# Shaping a helical minibinder for a clostridial WXG100 protein

A lone tryptophan sits in a loop between long helices of the target, a WXG100 family type VII secretion target from Clostridium sp. SHJSY1. Beside it stretches a largely hydrophobic helical face edged with charged residues.

Target sequence: MDNSQIRLSPEAMATRAREYRVEADNILQVVQRMESLLNQLQQEWEGSSSVEFANQFARIKPSFIEGKDLVETIAKQLDTISSAHQDLDSGMAGQIRSFK

Starting binder, 92 residues: NNKGKTKEEQILDEVMDLMIEAIRRAIKVVYAAAKKFPKDLKRGIEILDDLIKALKEALKDPTFPKEIKKLLRDVIKEGEKKRNKLKKKAAQ

Folding the sequences together gives this model.
Amino acid sequence: MDNSQIRLSPEAMATRAREYRVEADNILQVVQRMESLLNQLQQEWEGSSSVEFANQFARIKPSFIEGKDLVETIAKQLDTISSAHQDLDSGMAGQIRSFK
Amino acid sequence: NNKGKTKEEQILDEVMDLMIEAIRRAIKVVYAAAKKFPKDLKRGIEILDDLIKALKEALKDPTFPKEIKKLLRDVIKEGEKKRNKLKKKAAQ
């Protein structure tokens, strides 16, 4: 692990984790919106263009979901590091105060 | 066929544009996330490789409009650039 990641404050890491979770949610919401629109088109329009697009979207969708999952994994990793870093900083601050 | 677009054709165009923008954003976000920790580089490369492969198959579909195929080529190029950056980082 790159030690430069540990130099961020716990608050900054937690904020970044929340930003990643927003991005993961955005990916999922876009996927769900596209599926809703395609379902509407397939129920209301029998054009071959909508069928072909739905087939291509079905091929692309797994990559969106795996990407969302990776981004969520990164957010979780940042939260874990933030919590561990915050616990360490609190312990070190207490030790410093006890010398004074 | 030079007639204005129907409601359904307009919705399909909107979905195609939405997909292109979603692909661009996914490439950027996956790249940023995958490079955060060395252990995640391989997974990010695999996701981008799979995405690029699916996009190249979509590019072969003759029913997609020329404008969308141009955008697909652009996002494939961006995806390959980001995937290659991850591969370079993983090789260190």

All structures and binding effects described here were predicted from computer models of the interface, not measured.

The binder's first helix ran from the target's W45 to its I74, and the second lay along target residues Q56 to T73. Each variant was compared with the baseline, the best design up to that point. Mutations always refer to the binder.

## F37Y/R43V/A58E

This variant was much less likely to bind, by the model, and had no reliable pose. The binder's loop residue F37 had rested against target I74, Q77, L78 and I81, a mostly nonpolar patch that may not suit a hydroxyl. In helix 2, R43 had hydrogen-bonded to target T73, which valine cannot do, and A58 had touched target Q56. Any of these mutations could have been responsible.

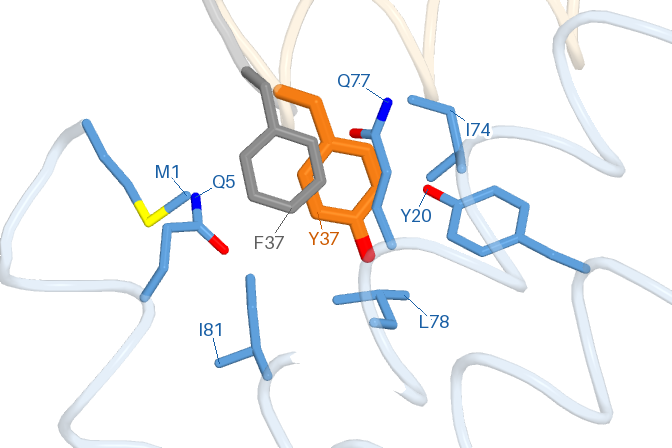
F37Y, laid onto the earlier pose near target I74, Q77, L78 and I81, with the old side chain gray, the new one orange and the target blue. Only one of the repeated predictions is pictured each time, with dashes for its possible hydrogen bonds; the description keeps to bonds found in a majority of the models.

## R25S/K36L/L55V

The model judged this combination more likely to bind, and it became the baseline. At the end of helix 1, K36 had lain against target I74, whereas leucine packed on target Y20, plausibly a better use of nonpolar surroundings. S25 gave up a salt bridge to target E23, and V55 scarcely reached target I60. Those losses make L36 a tempting explanation, though it was not tested alone.

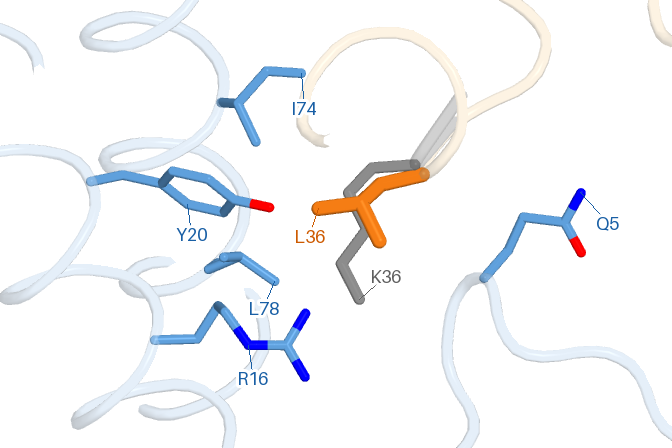
K36L beside target R16, Y20, I74 and L78.

## E14N/F37N/K89L

Binding became far less likely in the model, which found no dependable pose. N14 removed the charge that had paired with target R33, and N37 put a small amide where a ring had covered target I74, L78 and I81. K89, in helix 3, had made no lasting contact, so the other two mutations are the likelier causes.

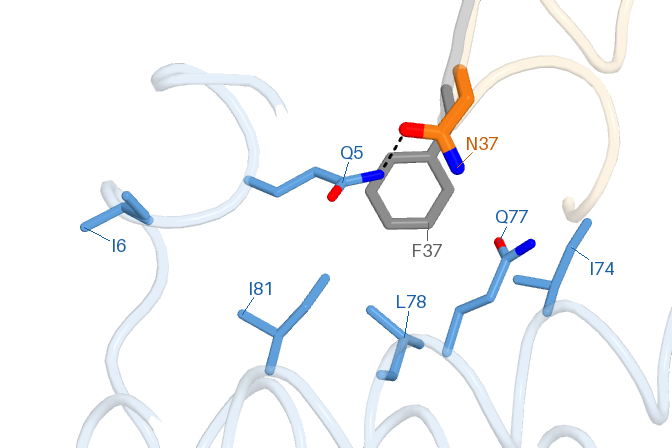
F37N with target I74, Q77, L78 and I81.

## E8R/L36R/D50N

These mutations left the binder much less likely to bind, by the model. R36 traded packing on target Y20 for a place near target R16, where like charges would be expected to repel. R8, early in helix 1, kept target W45 but lost L41. N50 removed an unfavorable pairing with target E66, yet any benefit was outweighed.

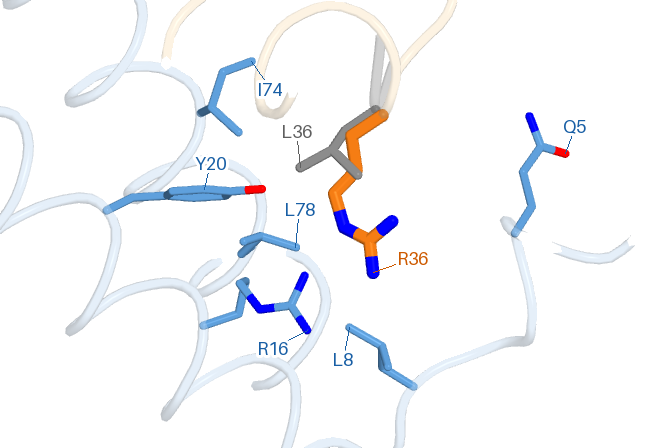
L36R near target R16 and Y20.

## L12F/I23N/F64M

The model rated this variant less likely to bind. In helix 1, L12 had spanned target L41 and F53, but phenylalanine reached only F53. N23 still met the target's F64, now placing a polar group against the ring. In the binder's second loop, M64 let go of target F53 and Q56. Poorer nonpolar packing may explain the decline.

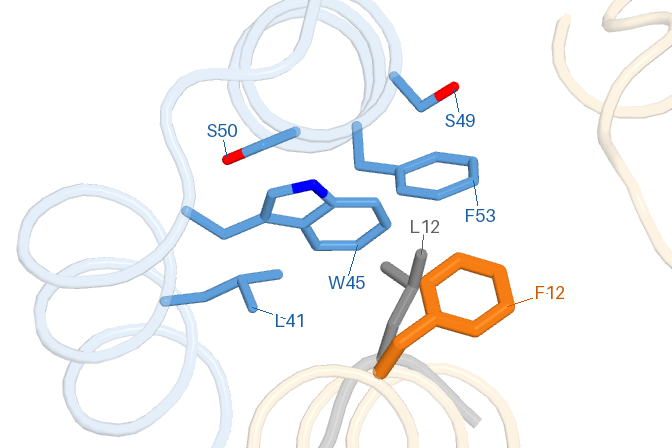
L12F among target L41, W45 and F53.

## V15D/L36N/I47R

Here the modelled chance of binding fell steeply, and no pose was trustworthy. V15, in helix 1, had nestled against target L37, L38 and F53, where a carboxylate would be costly to bury. L36 had packed on target Y20, and I47, in helix 2, on target E66, G67 and L70. Each mutation made a hydrophobic contact residue polar, so the blame cannot be divided.

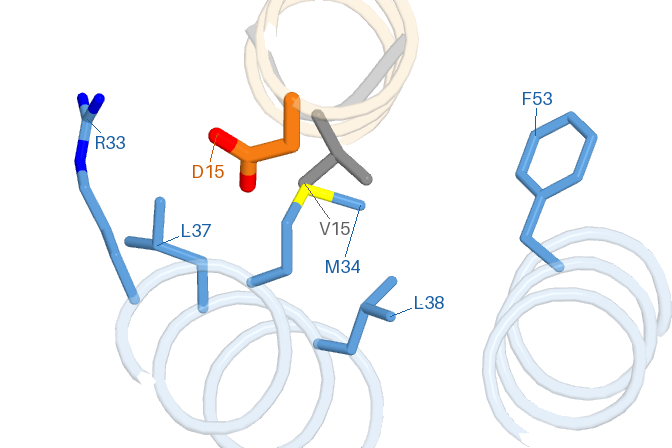
V15D facing target L37, L38 and F53.

## L36F/A58K/F64D

By the model, this variant was about as likely to bind as the baseline, which was retained. F36 spread across target L8, R16, Y20, I74 and L78, suggesting room for a large nonpolar group. K58 kept the contact with target Q56, while D64 lost target F53 and Q56. Gains and losses may have cancelled.

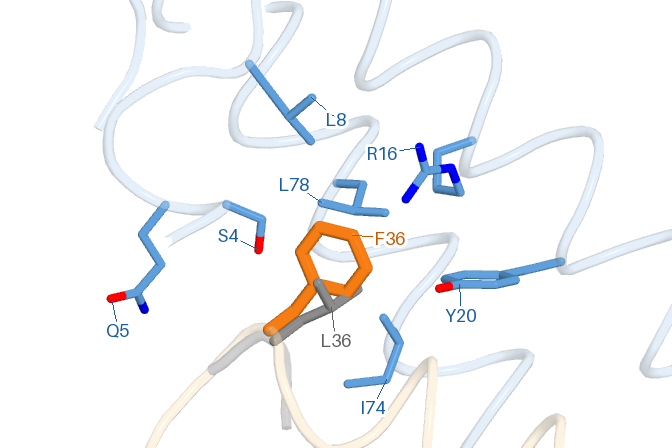
L36F with target L8, R16, Y20, I74 and L78.

## L12G/V15K/A58G

The resulting binder was less likely to bind, according to the model. G12 abandoned target L41 and F53, and G58 only grazed target Q56 and R59. Glycine also tends to destabilize helices. K15 lay against target L37, L41 and F53, probably using its long hydrocarbon stem, but it brought a charge to an oily surface.

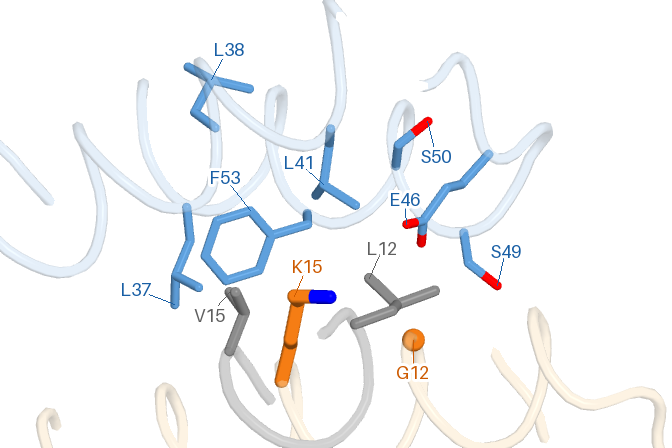
V15K and L12G near target L37, L38, L41 and F53.

## K7Y/F37M/L51N

Predicted binding was far less likely with this set. M37 held target I74 and Q77 but no longer reached L78 or I81, suggesting that a flexible chain covers this patch less well than a ring. Y7 exchanged packing on target W45 for a hydrogen bond to Q40. N51, in helix 2, hydrogen-bonded to target S63 but lost leucine's packing there.

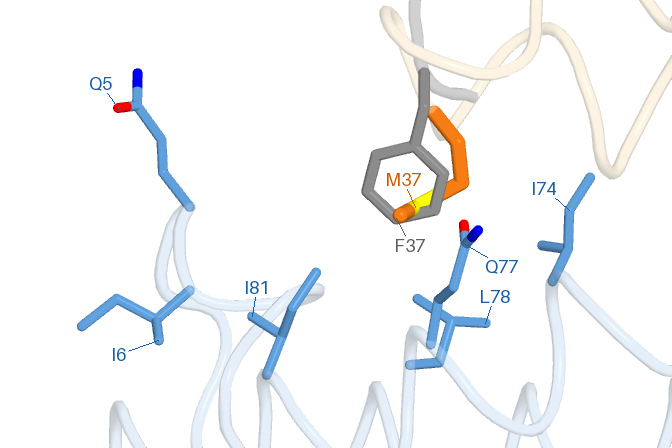
F37M beside target I74, Q77, L78 and I81.

## E8Q/V30M/A54L

The model found this variant less likely to bind, for reasons the contacts leave unclear. Q8 still touched target L41 and W45, M30 still lay over target G67, and L54 added target R59 to its contact with I60. The larger side chains may have pushed the helices apart, since the backbone hydrogen bond from binder L51 to target S63 disappeared.

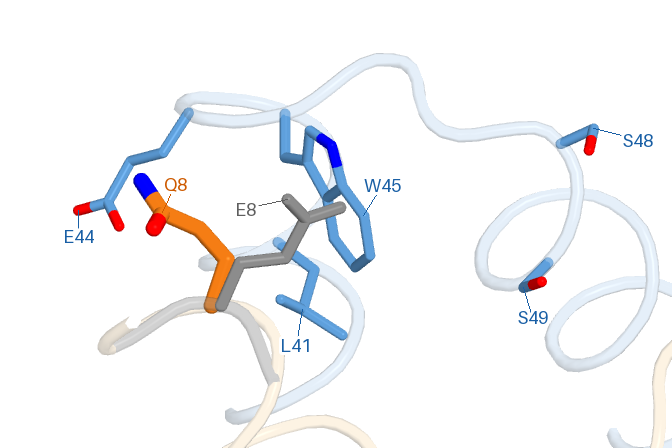
E8Q next to target L41 and W45.

## E8K/L12A/L18D

Binding was much less likely, by the model. K8 kept only target W45, and A12 lost target F53 while hardly reaching L41. Midway along helix 1, D18 swapped packing on target M34 for a salt bridge to R33, while binder E14 lost its own bridge to that arginine. The ion pair thus merely moved, apparently at the cost of hydrophobic contact.

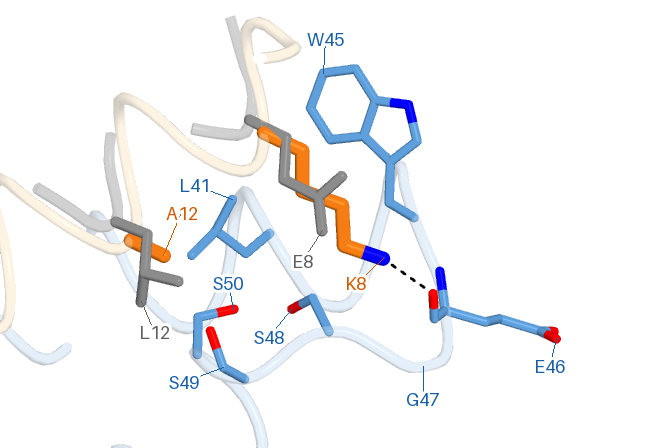
E8K and L12A near target L41, W45 and S49.

## V30A/K39I/K89L

The model made this variant far less likely to bind and could not place it with confidence. Binder V30 had covered target G67, and alanine may leave a gap over a residue with no side chain. I39, in helix 2, could not keep lysine's hydrogen bond to target Q77. Position 89 had no regular target partner to lose.

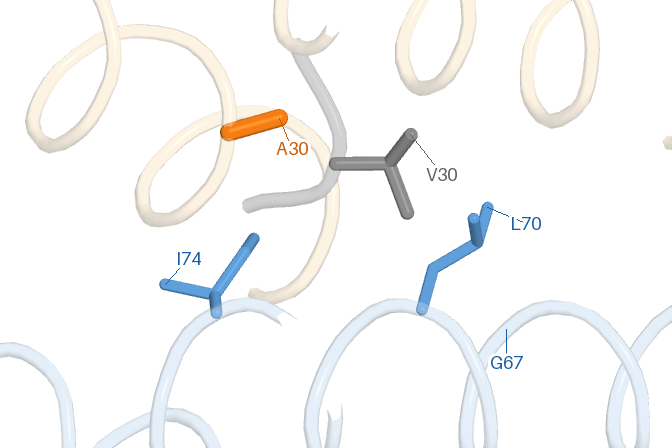
V30A opposite target G67, L70 and I74.

## E8R/M16R/I27Q

This variant was more likely to bind, by the model, and took over as the baseline. R8 packed on target L41 and W45, as glutamate had. Binder R16 gave up methionine's contact with target F53, and binder position 27 stayed clear of the target. Nearby, binder V15 gained target M34 and binder M19 gained target F57, though other contacts were lost. Helix 1 may have settled differently, but the contacts single out no cause. E8R had also appeared in a much poorer variant, so its companions evidently mattered.

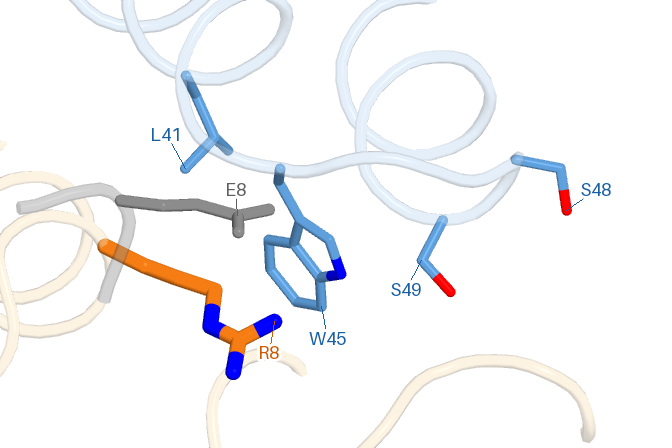
E8R against target L41 and W45.

## I11T/E14I/V29Y

With these helix 1 mutations, modelled binding became much less likely. T11 kept target L41 but lost L37 and Q40, and I14 broke the salt bridge to target R33. Y29 retained target Y20 and E23 but lost V71 and I74, perhaps because its ring could not fit where valine had.

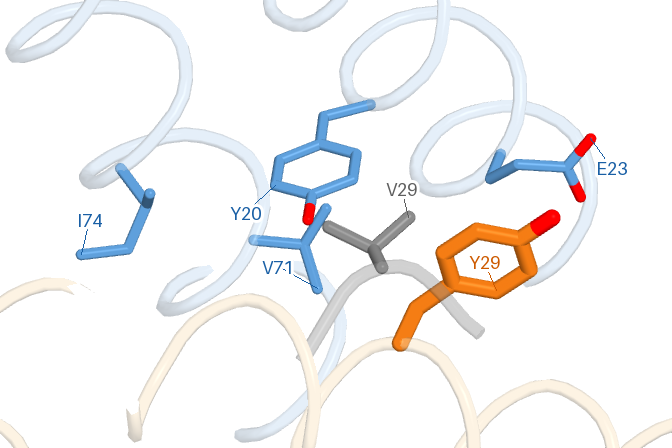
V29Y with target Y20, E23, V71 and I74.

## E21D/Y31F/P65S

Modest as they look, these mutations made binding far less likely in the model. E21, in helix 1, had hydrogen-bonded to target N26 and touched target V30; the shorter aspartate did neither. S65 lost proline's packing on target W45 and may have loosened the binder's second loop. Position 31 had no stable target contact in either form.

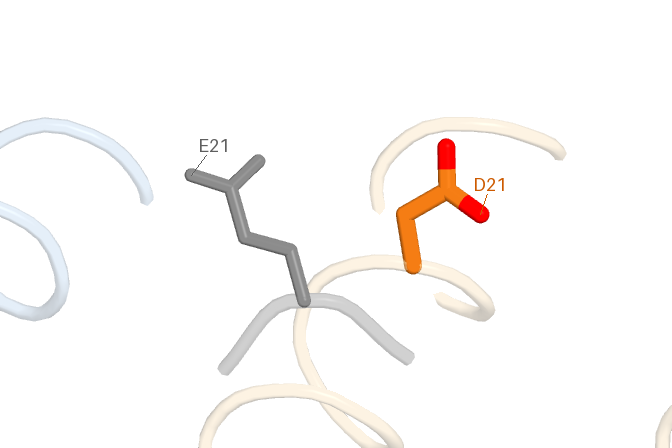
E21D, with the old binder laid onto the new pose and no target residue near enough to draw.

## A22V/A26V/F64I

The predicted likelihood of binding was essentially unchanged, so the baseline stood. In helix 1, V22 added target I27 and V30 to its contact with target F64, and V26 settled onto target G67. Binder I64 kept target E52 but lost F53 and Q56, and binder K28 lost its salt bridge to target E23. The added packing may have offset these losses.

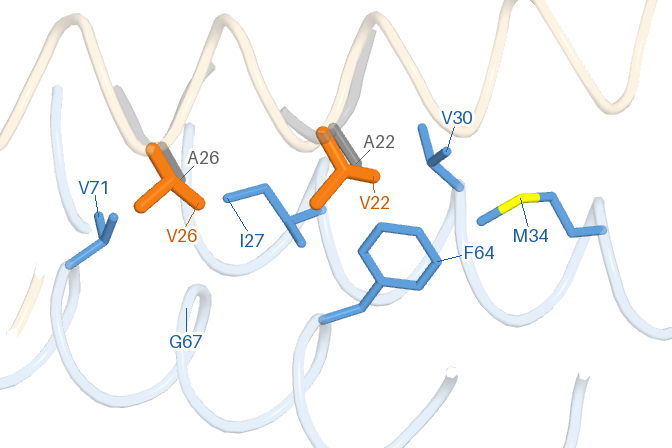
A22V and A26V facing target I27, V30, F64 and G67.

## The final design and what the target favors

The best design carried R25S/K36L/L55V and E8R/M16R/I27Q. By the model, it was far more likely to bind than the starting binder, and its interface was predicted with confidence.

Final sequence: NNKGKTKREQILDEVRDLMIEAIRSAQKVVYAAAKLFPKDLKRGIEILDDLIKAVKEALKDPTFPKEIKKLLRDVIKEGEKKRNKLKKKAAQ

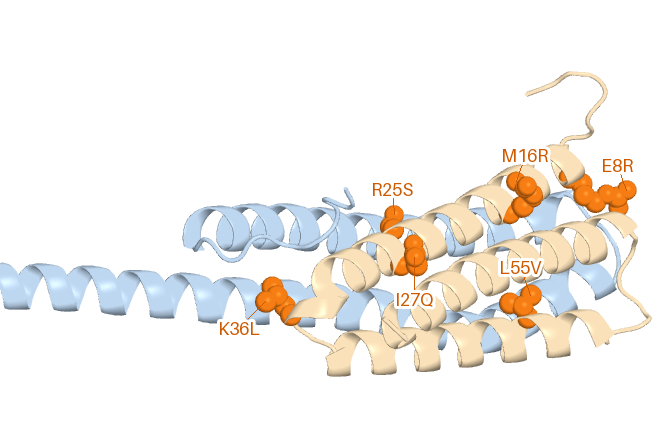
The final complex, with the target pale blue, the binder pale orange and the side chains that differ from the start as orange spheres.

Because mutations always came in groups, preferences at single positions remain inferences. The predictions favor a continuous hydrophobic stripe on helix 1, with binder I11, L12, V15, L18 and M19 covering target M34, L37, L41, W45, F53 and F57. Further along, they favor compact valines at binder positions 29 and 30, leucine or perhaps phenylalanine at 36, and phenylalanine at 37 against target I74, L78 and I81. Binder I47 and L51 supply packing from helix 2, and P65 rests on target W45, while binder position 64 seems more forgiving.

At the rim, the predictions favor glutamates at binder positions 14 and 21, reaching target R33 and N26. They argue against charging or shrinking the hydrophobic stripe, placing a positive charge near target R16, replacing binder F37, or giving up nonpolar packing for a new polar contact.